User: Which surface of ribosome maturation factor RimM, from Actinomycetes, does this 79-residue minibinder cover? Here are the two chains.
Target: MQVQVARIGKPHGIRGEVTVELFTDAPEERFVRGVIFNTQEHGELTVNQARWNKDTLLLGFAEVPDRNRAEELRGTKLFIETADVEDETEEGWYEHELVGLEVRLAGRKIGVVSALRVMPVQDLLVVTTDDGEEVLVPFVDEIVPEVDPEQGFVLVTPPDGLFELNRESQDGAAD
Starting binder: QSSSSSSRYFNKNKNFGKSDDDEELEKFIKEHYEEVKESLEEEGDYSEEYIEKMMNNLKQVFDAILQRRKERRERERQQ

Advisor: It covers one continuous face of RimM with two kinds of chemistry. One is greasy: W93, V118 to V121, L136 to V140, I143, P159 and L162. The other is acidic: E90, E91, D123, E133, E134, D141 and E142, with R117 as a basic exception. The binder lays an N-terminal loop (roughly residues 8 to 18) along W93, V121 and D141, and two helices over the rest. Its K12, K14 and R69 form salt bridges with D141, D123 and E142, while V61 sits in the greasy area around P138 and L162. All structures and binding effects discussed here are computed, and none has been measured.

User: Start with S to L at position 3, in the loop, and A to V at position 64, in the second helix. What do they do?

Advisor: Predicted affinity is essentially unchanged, so the starting design stays the incumbent. L3 has only a fleeting contact with the target's E21, where S3 had none. V64 rests on P159 just as A64 did. The small increase in bulk probably adds too little new contact to matter.

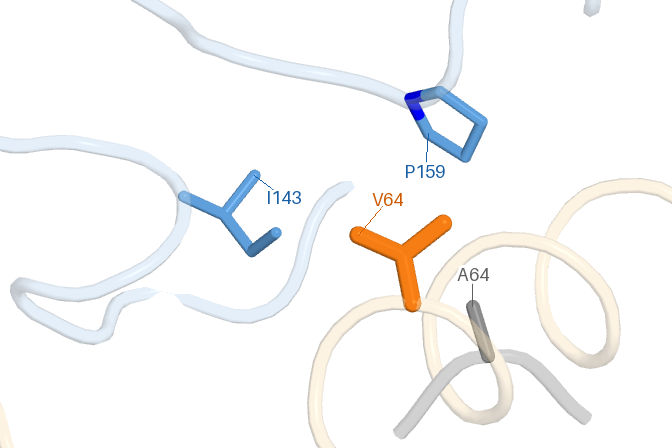
A to V at position 64, beside I143 and P159 of the target, with the old side chain in gray, the new one in orange and the target in blue. Dashes in these pictures mark polar contacts in a single prediction; the text goes by what most predictions agree on, which may be fewer bonds.

User: Next, N to Y at position 15 and F to I at position 16, both in the loop, with V to F at position 61 in the second helix?

Advisor: This variant is more likely to bind, by the model, and becomes the incumbent. V61 touched P138, I143, P159 and L162. F61 keeps all four and adds V135, V137, P158 and F163. Y15 keeps its backbone pairing with V121 but loses the side-chain hydrogen bond N15 made there, and I16 keeps V121 and Q122 but leaves V140. A larger aromatic side chain plausibly suits the greasy patch at 61, though the three substitutions are not separated.

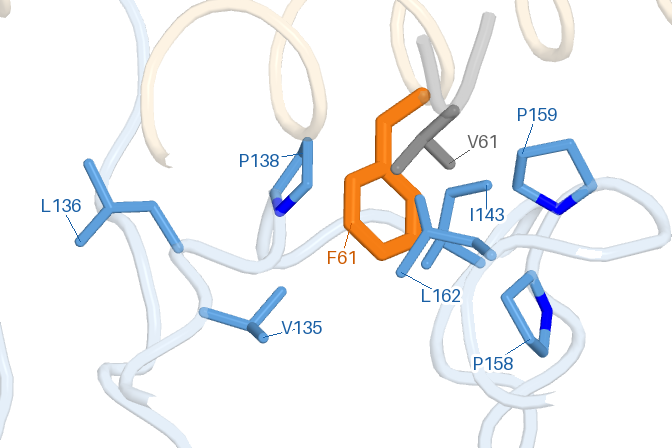
V to F at position 61, among V135, L136, P138, I143, P158, P159 and L162.

User: On that incumbent, what about Y to D at position 9 in the loop, Y to R at position 46 between the helices, and N to L at position 57 in the second helix?

Advisor: Together they are expected to hurt binding, and the incumbent stays. Y9 lies against G92, W93 and Y94 and hydrogen-bonds to the backbone of G92. D9 keeps only a backbone pairing with W93. R46 forms a salt bridge with E134, and L57 reaches P159, G161 and L165 as well as L162, yet these gains don't rescue the variant. A small acid probably suits this aromatic, acid-lined spot poorly, but the whole binder also shifts, so the blame can't be assigned.

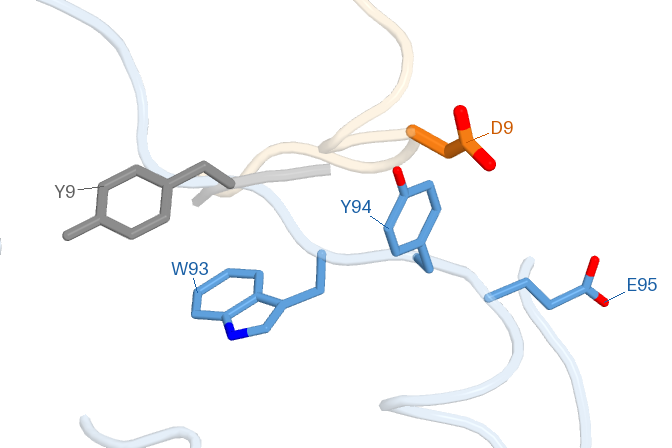
Y to D at position 9, near W93, Y94 and E95.

User: And Y to H at position 9, with N to K at position 13 in the loop and F to R at position 28 in the first helix?

Advisor: The model sees no real difference, and the incumbent stays. H9 still covers G92, W93 and Y94, though without the hydrogen bond to G92. K13 gives up N13's bonds to F139 and D141 for a salt bridge with E90, and R28 nearly loses F28's contact with V121. Keeping a ring at position 9 may be what preserves that part of the interface.

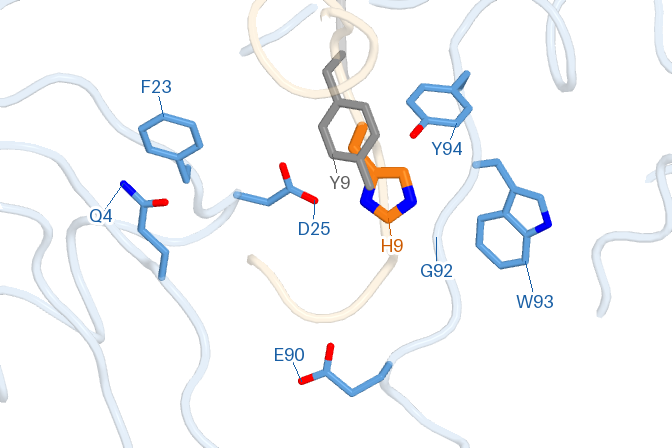
Y to H at position 9, near Q4, F23, D25, E90, G92, W93 and Y94.

User: What follows from K to E at position 12 and Y to M at position 15, both in the loop, plus E to Y at position 35 in the first helix?

Advisor: Predicted affinity holds level, so nothing is carried forward. That is surprising at position 12: K12 bridges D141, bonds to the V144 backbone and lies on W93, F139 and V140, while E12 keeps only traces of contact. M15 retains both the backbone pairing and the packing on V121, and Y35 adds M119 to E35's contact with P120. The contacts don't explain why losing K12 costs so little here.

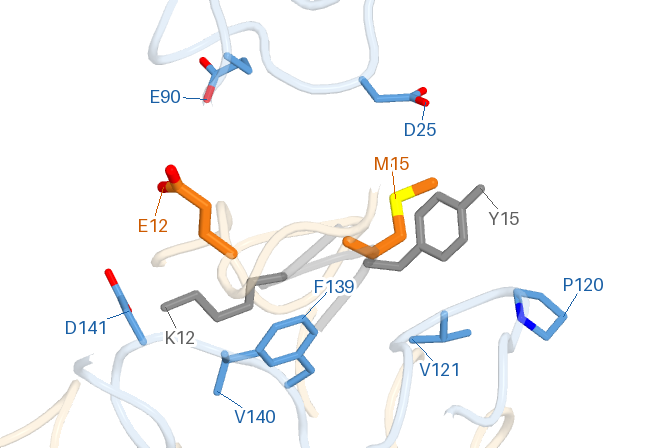
K to E at position 12 and Y to M at position 15, near D25, E90, P120, V121, F139, V140 and D141.

User: Now K to L at position 14 in the loop, and R to Y at position 69 near the end of the second helix?

Advisor: This pair is predicted to destabilize the complex, and the incumbent stays. K14 has a salt bridge with D123 and a hydrogen bond to the M119 backbone; L14 has neither, and grazes only Q122. Y69 loses R69's salt bridge with E142 and makes no lasting contact. Both substitutions remove a positive charge that faces an acid, a likely reason for the loss, though their shares are unknown.

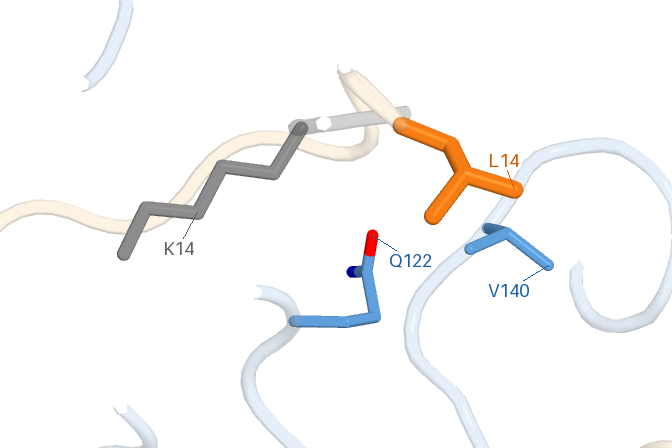
K to L at position 14, near Q122 and V140.

User: Suppose position 12 goes from K to Y, and position 40, in the first helix, from L to D?

Advisor: Predicted affinity decreases sharply, and the incumbent stays. Y12 keeps most of K12's packing and its bond to the V144 backbone, but not the salt bridge with D141. D40 gains a salt bridge with R117, while S39 loses its bond to that same residue and Y46 lets go of E134. Since E12 also lacked the D141 bridge without a predicted cost, the contacts don't account for so large a drop.

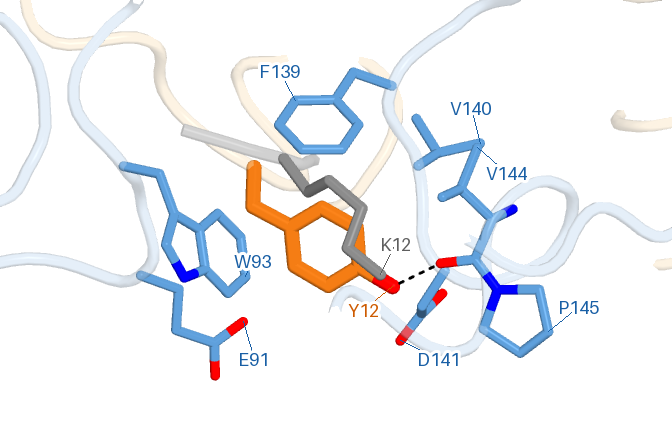
K to Y at position 12, near E91, W93, F139, V140, D141, V144 and P145.

User: How does L to W at position 58 fare, together with R to W at position 69, both in the second helix?

Advisor: Far worse: the variant is much less likely to bind, by the model, and is dropped. L58 sits on L136 and P138; W58 leaves both and touches L124 instead. W69 still meets E142 through a hydrogen bond and packing, but the salt bridge is gone. The bulk of tryptophan may not fit where leucine did, although position 69 changes at the same time.

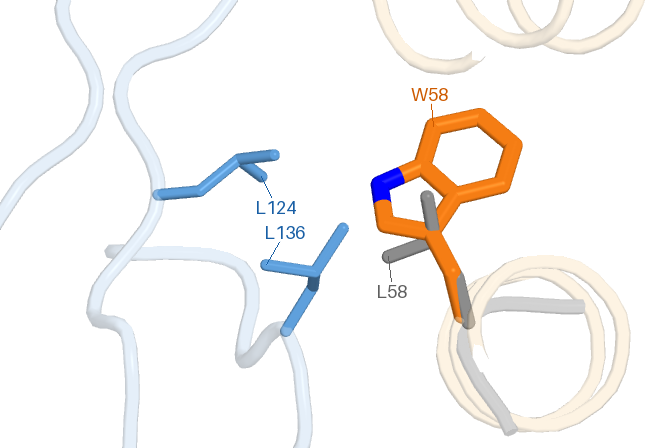
L to W at position 58, near L124 and L136.

User: What if N becomes R at position 11 in the loop, and F becomes I at position 61?

Advisor: The predicted effect is neutral, and the incumbent is kept. I61 gives up V135, V137, P158 and F163 but still covers P138, I143, P159 and L162. R11 makes the same light contacts as N11, around E90, E91 and D123. A greasy side chain without a ring seems able to serve at 61, at least in this pairing.

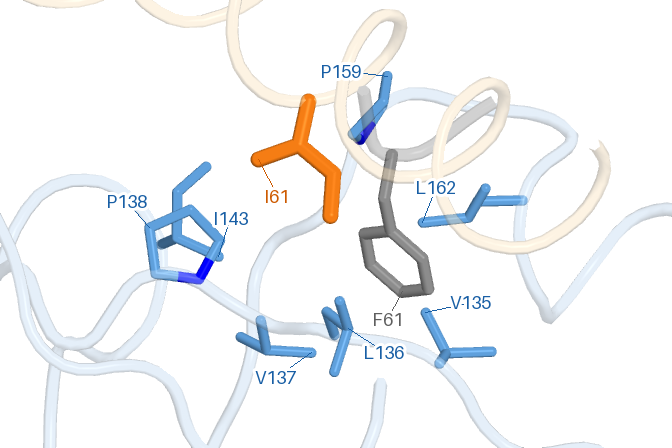
F to I at position 61, near V135, L136, V137, P138, I143, P159 and L162.

User: And N to M at position 13, Y to I at position 15, and Q to L at position 60 in the second helix?

Advisor: Again there is no meaningful predicted change, and the incumbent stays. M13 loses all of N13's bonds to F139 and D141. I15 preserves the backbone pairing and packing on V121, and L60 stays on L162 as Q60 did. Position 15 apparently needs a side chain with some greasy surface more than it needs a particular shape.

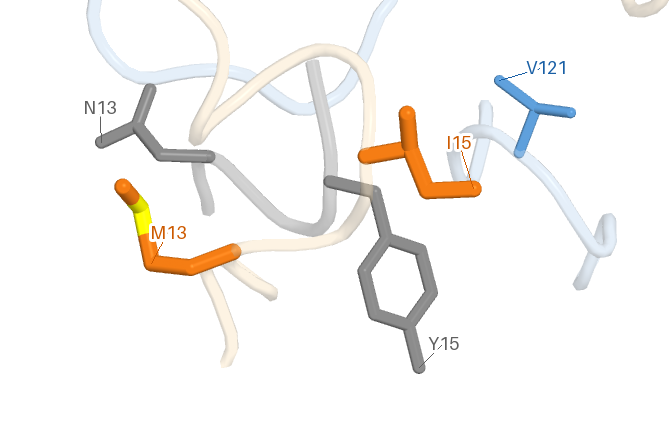
Y to I at position 15 and N to M at position 13, near V121.

User: Try N to Y at position 57 with R to S at position 69.

Advisor: This is expected to hurt binding badly, so the incumbent stays. Y57 gains contacts, adding P138, P159 and L165 to N57's L162. S69, however, is too short to replace R69's salt bridge with E142. The binder also settles differently: H32 leaves M119 and Q122, and V36 leaves L124. Extra bulk at 57 may force that shift, but the lost charge at 69 could matter too.

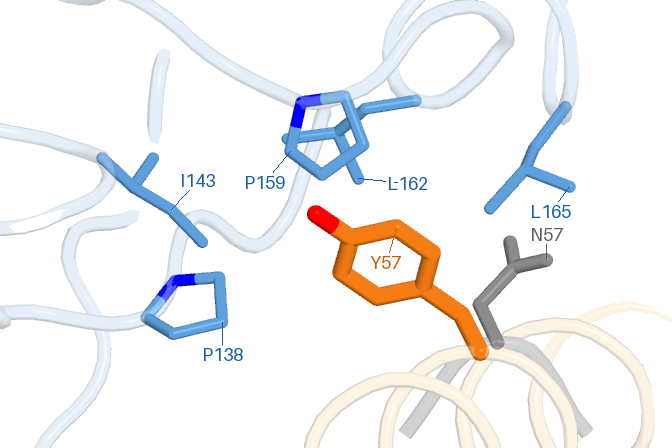
N to Y at position 57, near P138, I143, P159, L162 and L165.

User: What about S to L at position 3 again, this time with M to Q at position 54 in the second helix?

Advisor: Predicted affinity increases, and this variant becomes the incumbent. Q54 stays on L136, as M54 did, and its side chain adds hydrogen bonds to the backbones of E134 and L136. A polar side chain can satisfy exposed backbone there, a plausible source of the gain. L3 makes no lasting contact, and the same substitution brought no benefit earlier, so position 54 is the likelier contributor, though it isn't tested alone.

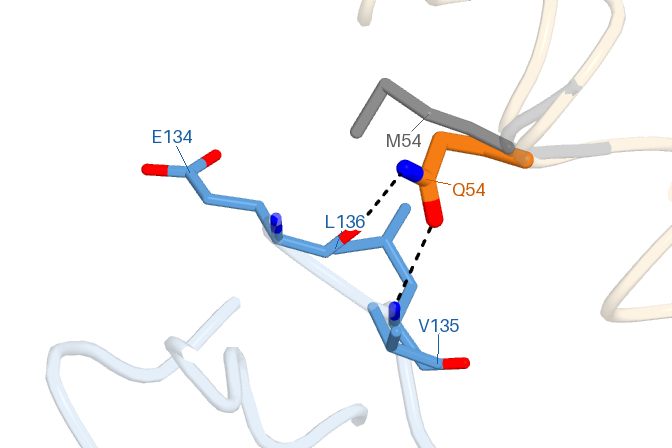
M to Q at position 54, near E134, V135 and L136.

User: From this incumbent, E to W at position 24 and V to M at position 36, both in the first helix?

Advisor: The model expects weaker binding, so both are set aside. V36 rests on M119 and L124; M36 keeps M119 but exchanges L124 for V121. W24 touches nothing steadily, and neither did E24. The binder shifts, and K14 loses its bond to the M119 backbone. The longer methionine may disturb a close fit, but that remains a guess.

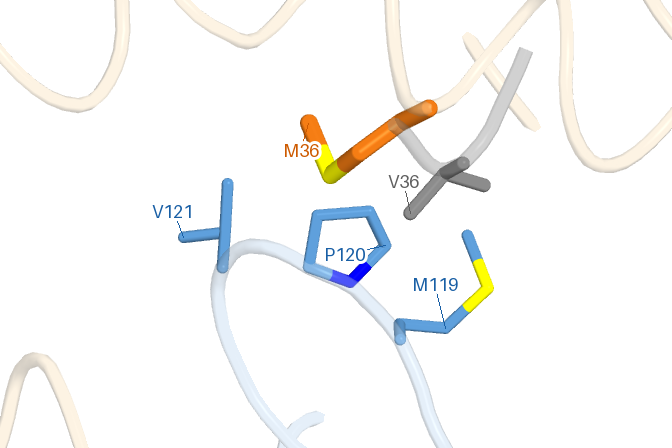
V to M at position 36, near M119, P120 and V121.

User: R to Y at position 8 in the loop, with E to Q at position 31 in the first helix?

Advisor: The pair is predicted to stabilize the complex, and it becomes the incumbent. R8 made only passing contacts, whereas Y8 settles on V118. Q31 now lies against V121, which E31 only grazed. S7 also gains a hydrogen bond to the Q2 backbone, while N13 loses its bonds to F139 and D141. An aromatic ring plausibly suits greasy V118 better than a charged chain, but the two substitutions share the credit.

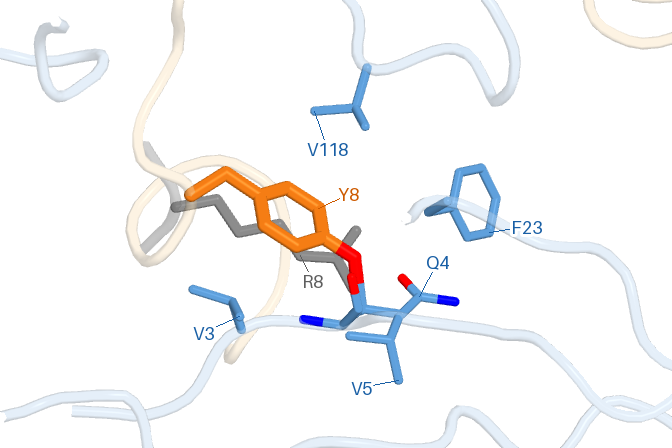
R to Y at position 8, near V3, Q4, V5, F23 and V118.

User: Next, H to Q at position 32 and E to R at position 35, neighbors on the first helix?

Advisor: Binding is predicted to weaken, and the incumbent stays. H32 touches M119, V121, Q122 and L124; Q32 loses M119 and L124 but gains a hydrogen bond to the Q122 backbone. R35 keeps P120 and adds M119. Elsewhere, K18 loses its salt bridge with D25. Reduced greasy contact at 32 is a possible reason, not an isolated one.

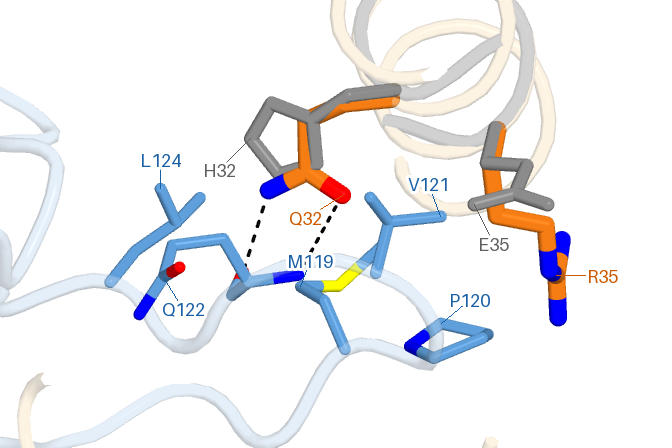
H to Q at position 32 and E to R at position 35, near M119, P120, V121, Q122 and L124.

User: K to P at position 12, and F to M at position 61?

Advisor: The predicted loss is large, and the incumbent stays. P12 has no lasting contact, so the D141 salt bridge and the packing on W93, F139 and V140 all vanish. M61 holds only P138 and L162 out of F61's broad set. Losing contact at both ends of the interface probably explains the drop, without showing which end matters more.

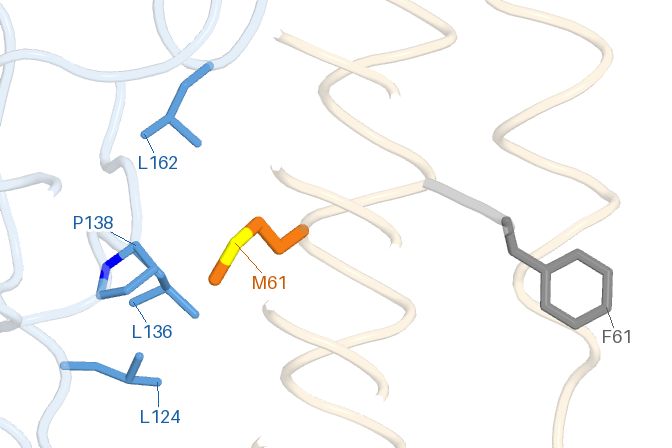
F to M at position 61, near L124, L136, P138 and L162.

User: Finally for the loop, L to V at position 3 and Y to F at position 9?

Advisor: Predicted affinity barely moves, so the incumbent is retained. F9 loses the hydrogen bond to the G92 backbone but still covers G92, W93 and Y94, and adds D25. V3, like L3, hardly touches the target. The ring at 9 appears to matter more than its hydroxyl.

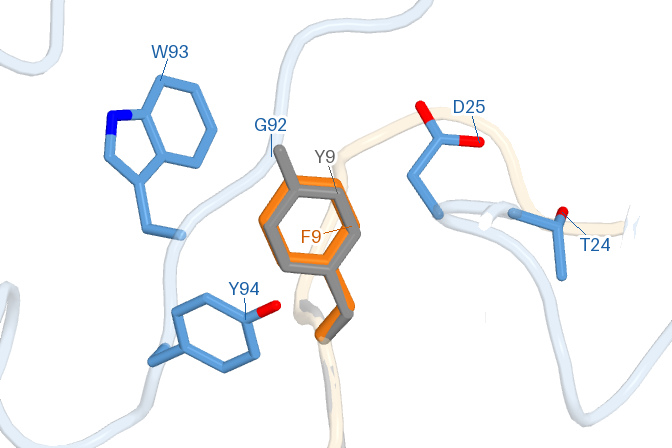
Y to F at position 9, near T24, D25, G92, W93 and Y94.

User: Which design is best overall?

Advisor: It is the variant that brought in Y8 and Q31, on top of L3, Y15, I16, Q54 and F61. Its predicted affinity is far higher than the starting design's.
Best design: QSLSSSSYYFNKNKYIGKSDDDEELEKFIKQHYEEVKESLEEEGDYSEEYIEKQMNNLKQFFDAILQRRKERRERERQQ

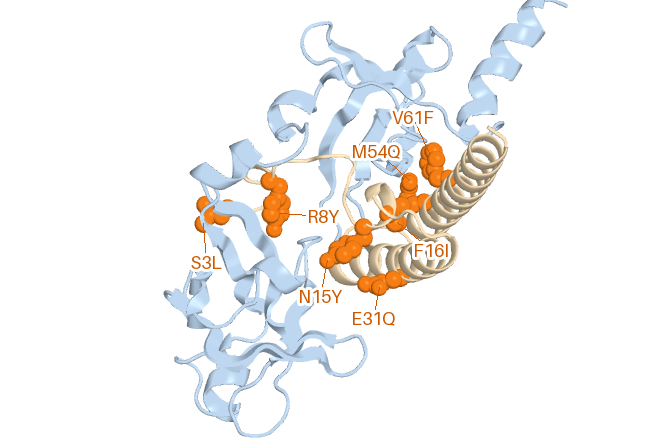
The whole complex, with the target in pale blue, the binder in pale orange and the side chains that differ from the start as orange spheres.

User: So what does this target want from a binder?

Advisor: The predictions favor matching its two chemistries. For the greasy surface, they favor a ring at position 9 over G92 to Y94, since H and F hold level there while the variant with D loses. They favor a broad greasy residue at 61 over P138, I143, P159 and L162: F or I, with M doubtful because it was tried only alongside P12. Position 15 accepts Y, M or I against V121. Keeping L58, V36 and H32 looks prudent, as the variants replacing them all fare worse, though always with a second substitution.

For the acidic surface, keep positive charge at K14 facing D123 and at R69 facing E142. Every variant that replaces R69 loses, but never by that change alone. K12 facing D141 is less clear: Y and P appear in large losses, yet E is tolerated.

Where backbone is exposed near E134 and L136, a polar side chain such as Q54 looks helpful, and Y8 on V118 is a reasonable choice, with its credit shared with Q31. Avoid an acid at 9, and be wary of large side chains at 57 and 58: new contacts there did not bring better predicted binding.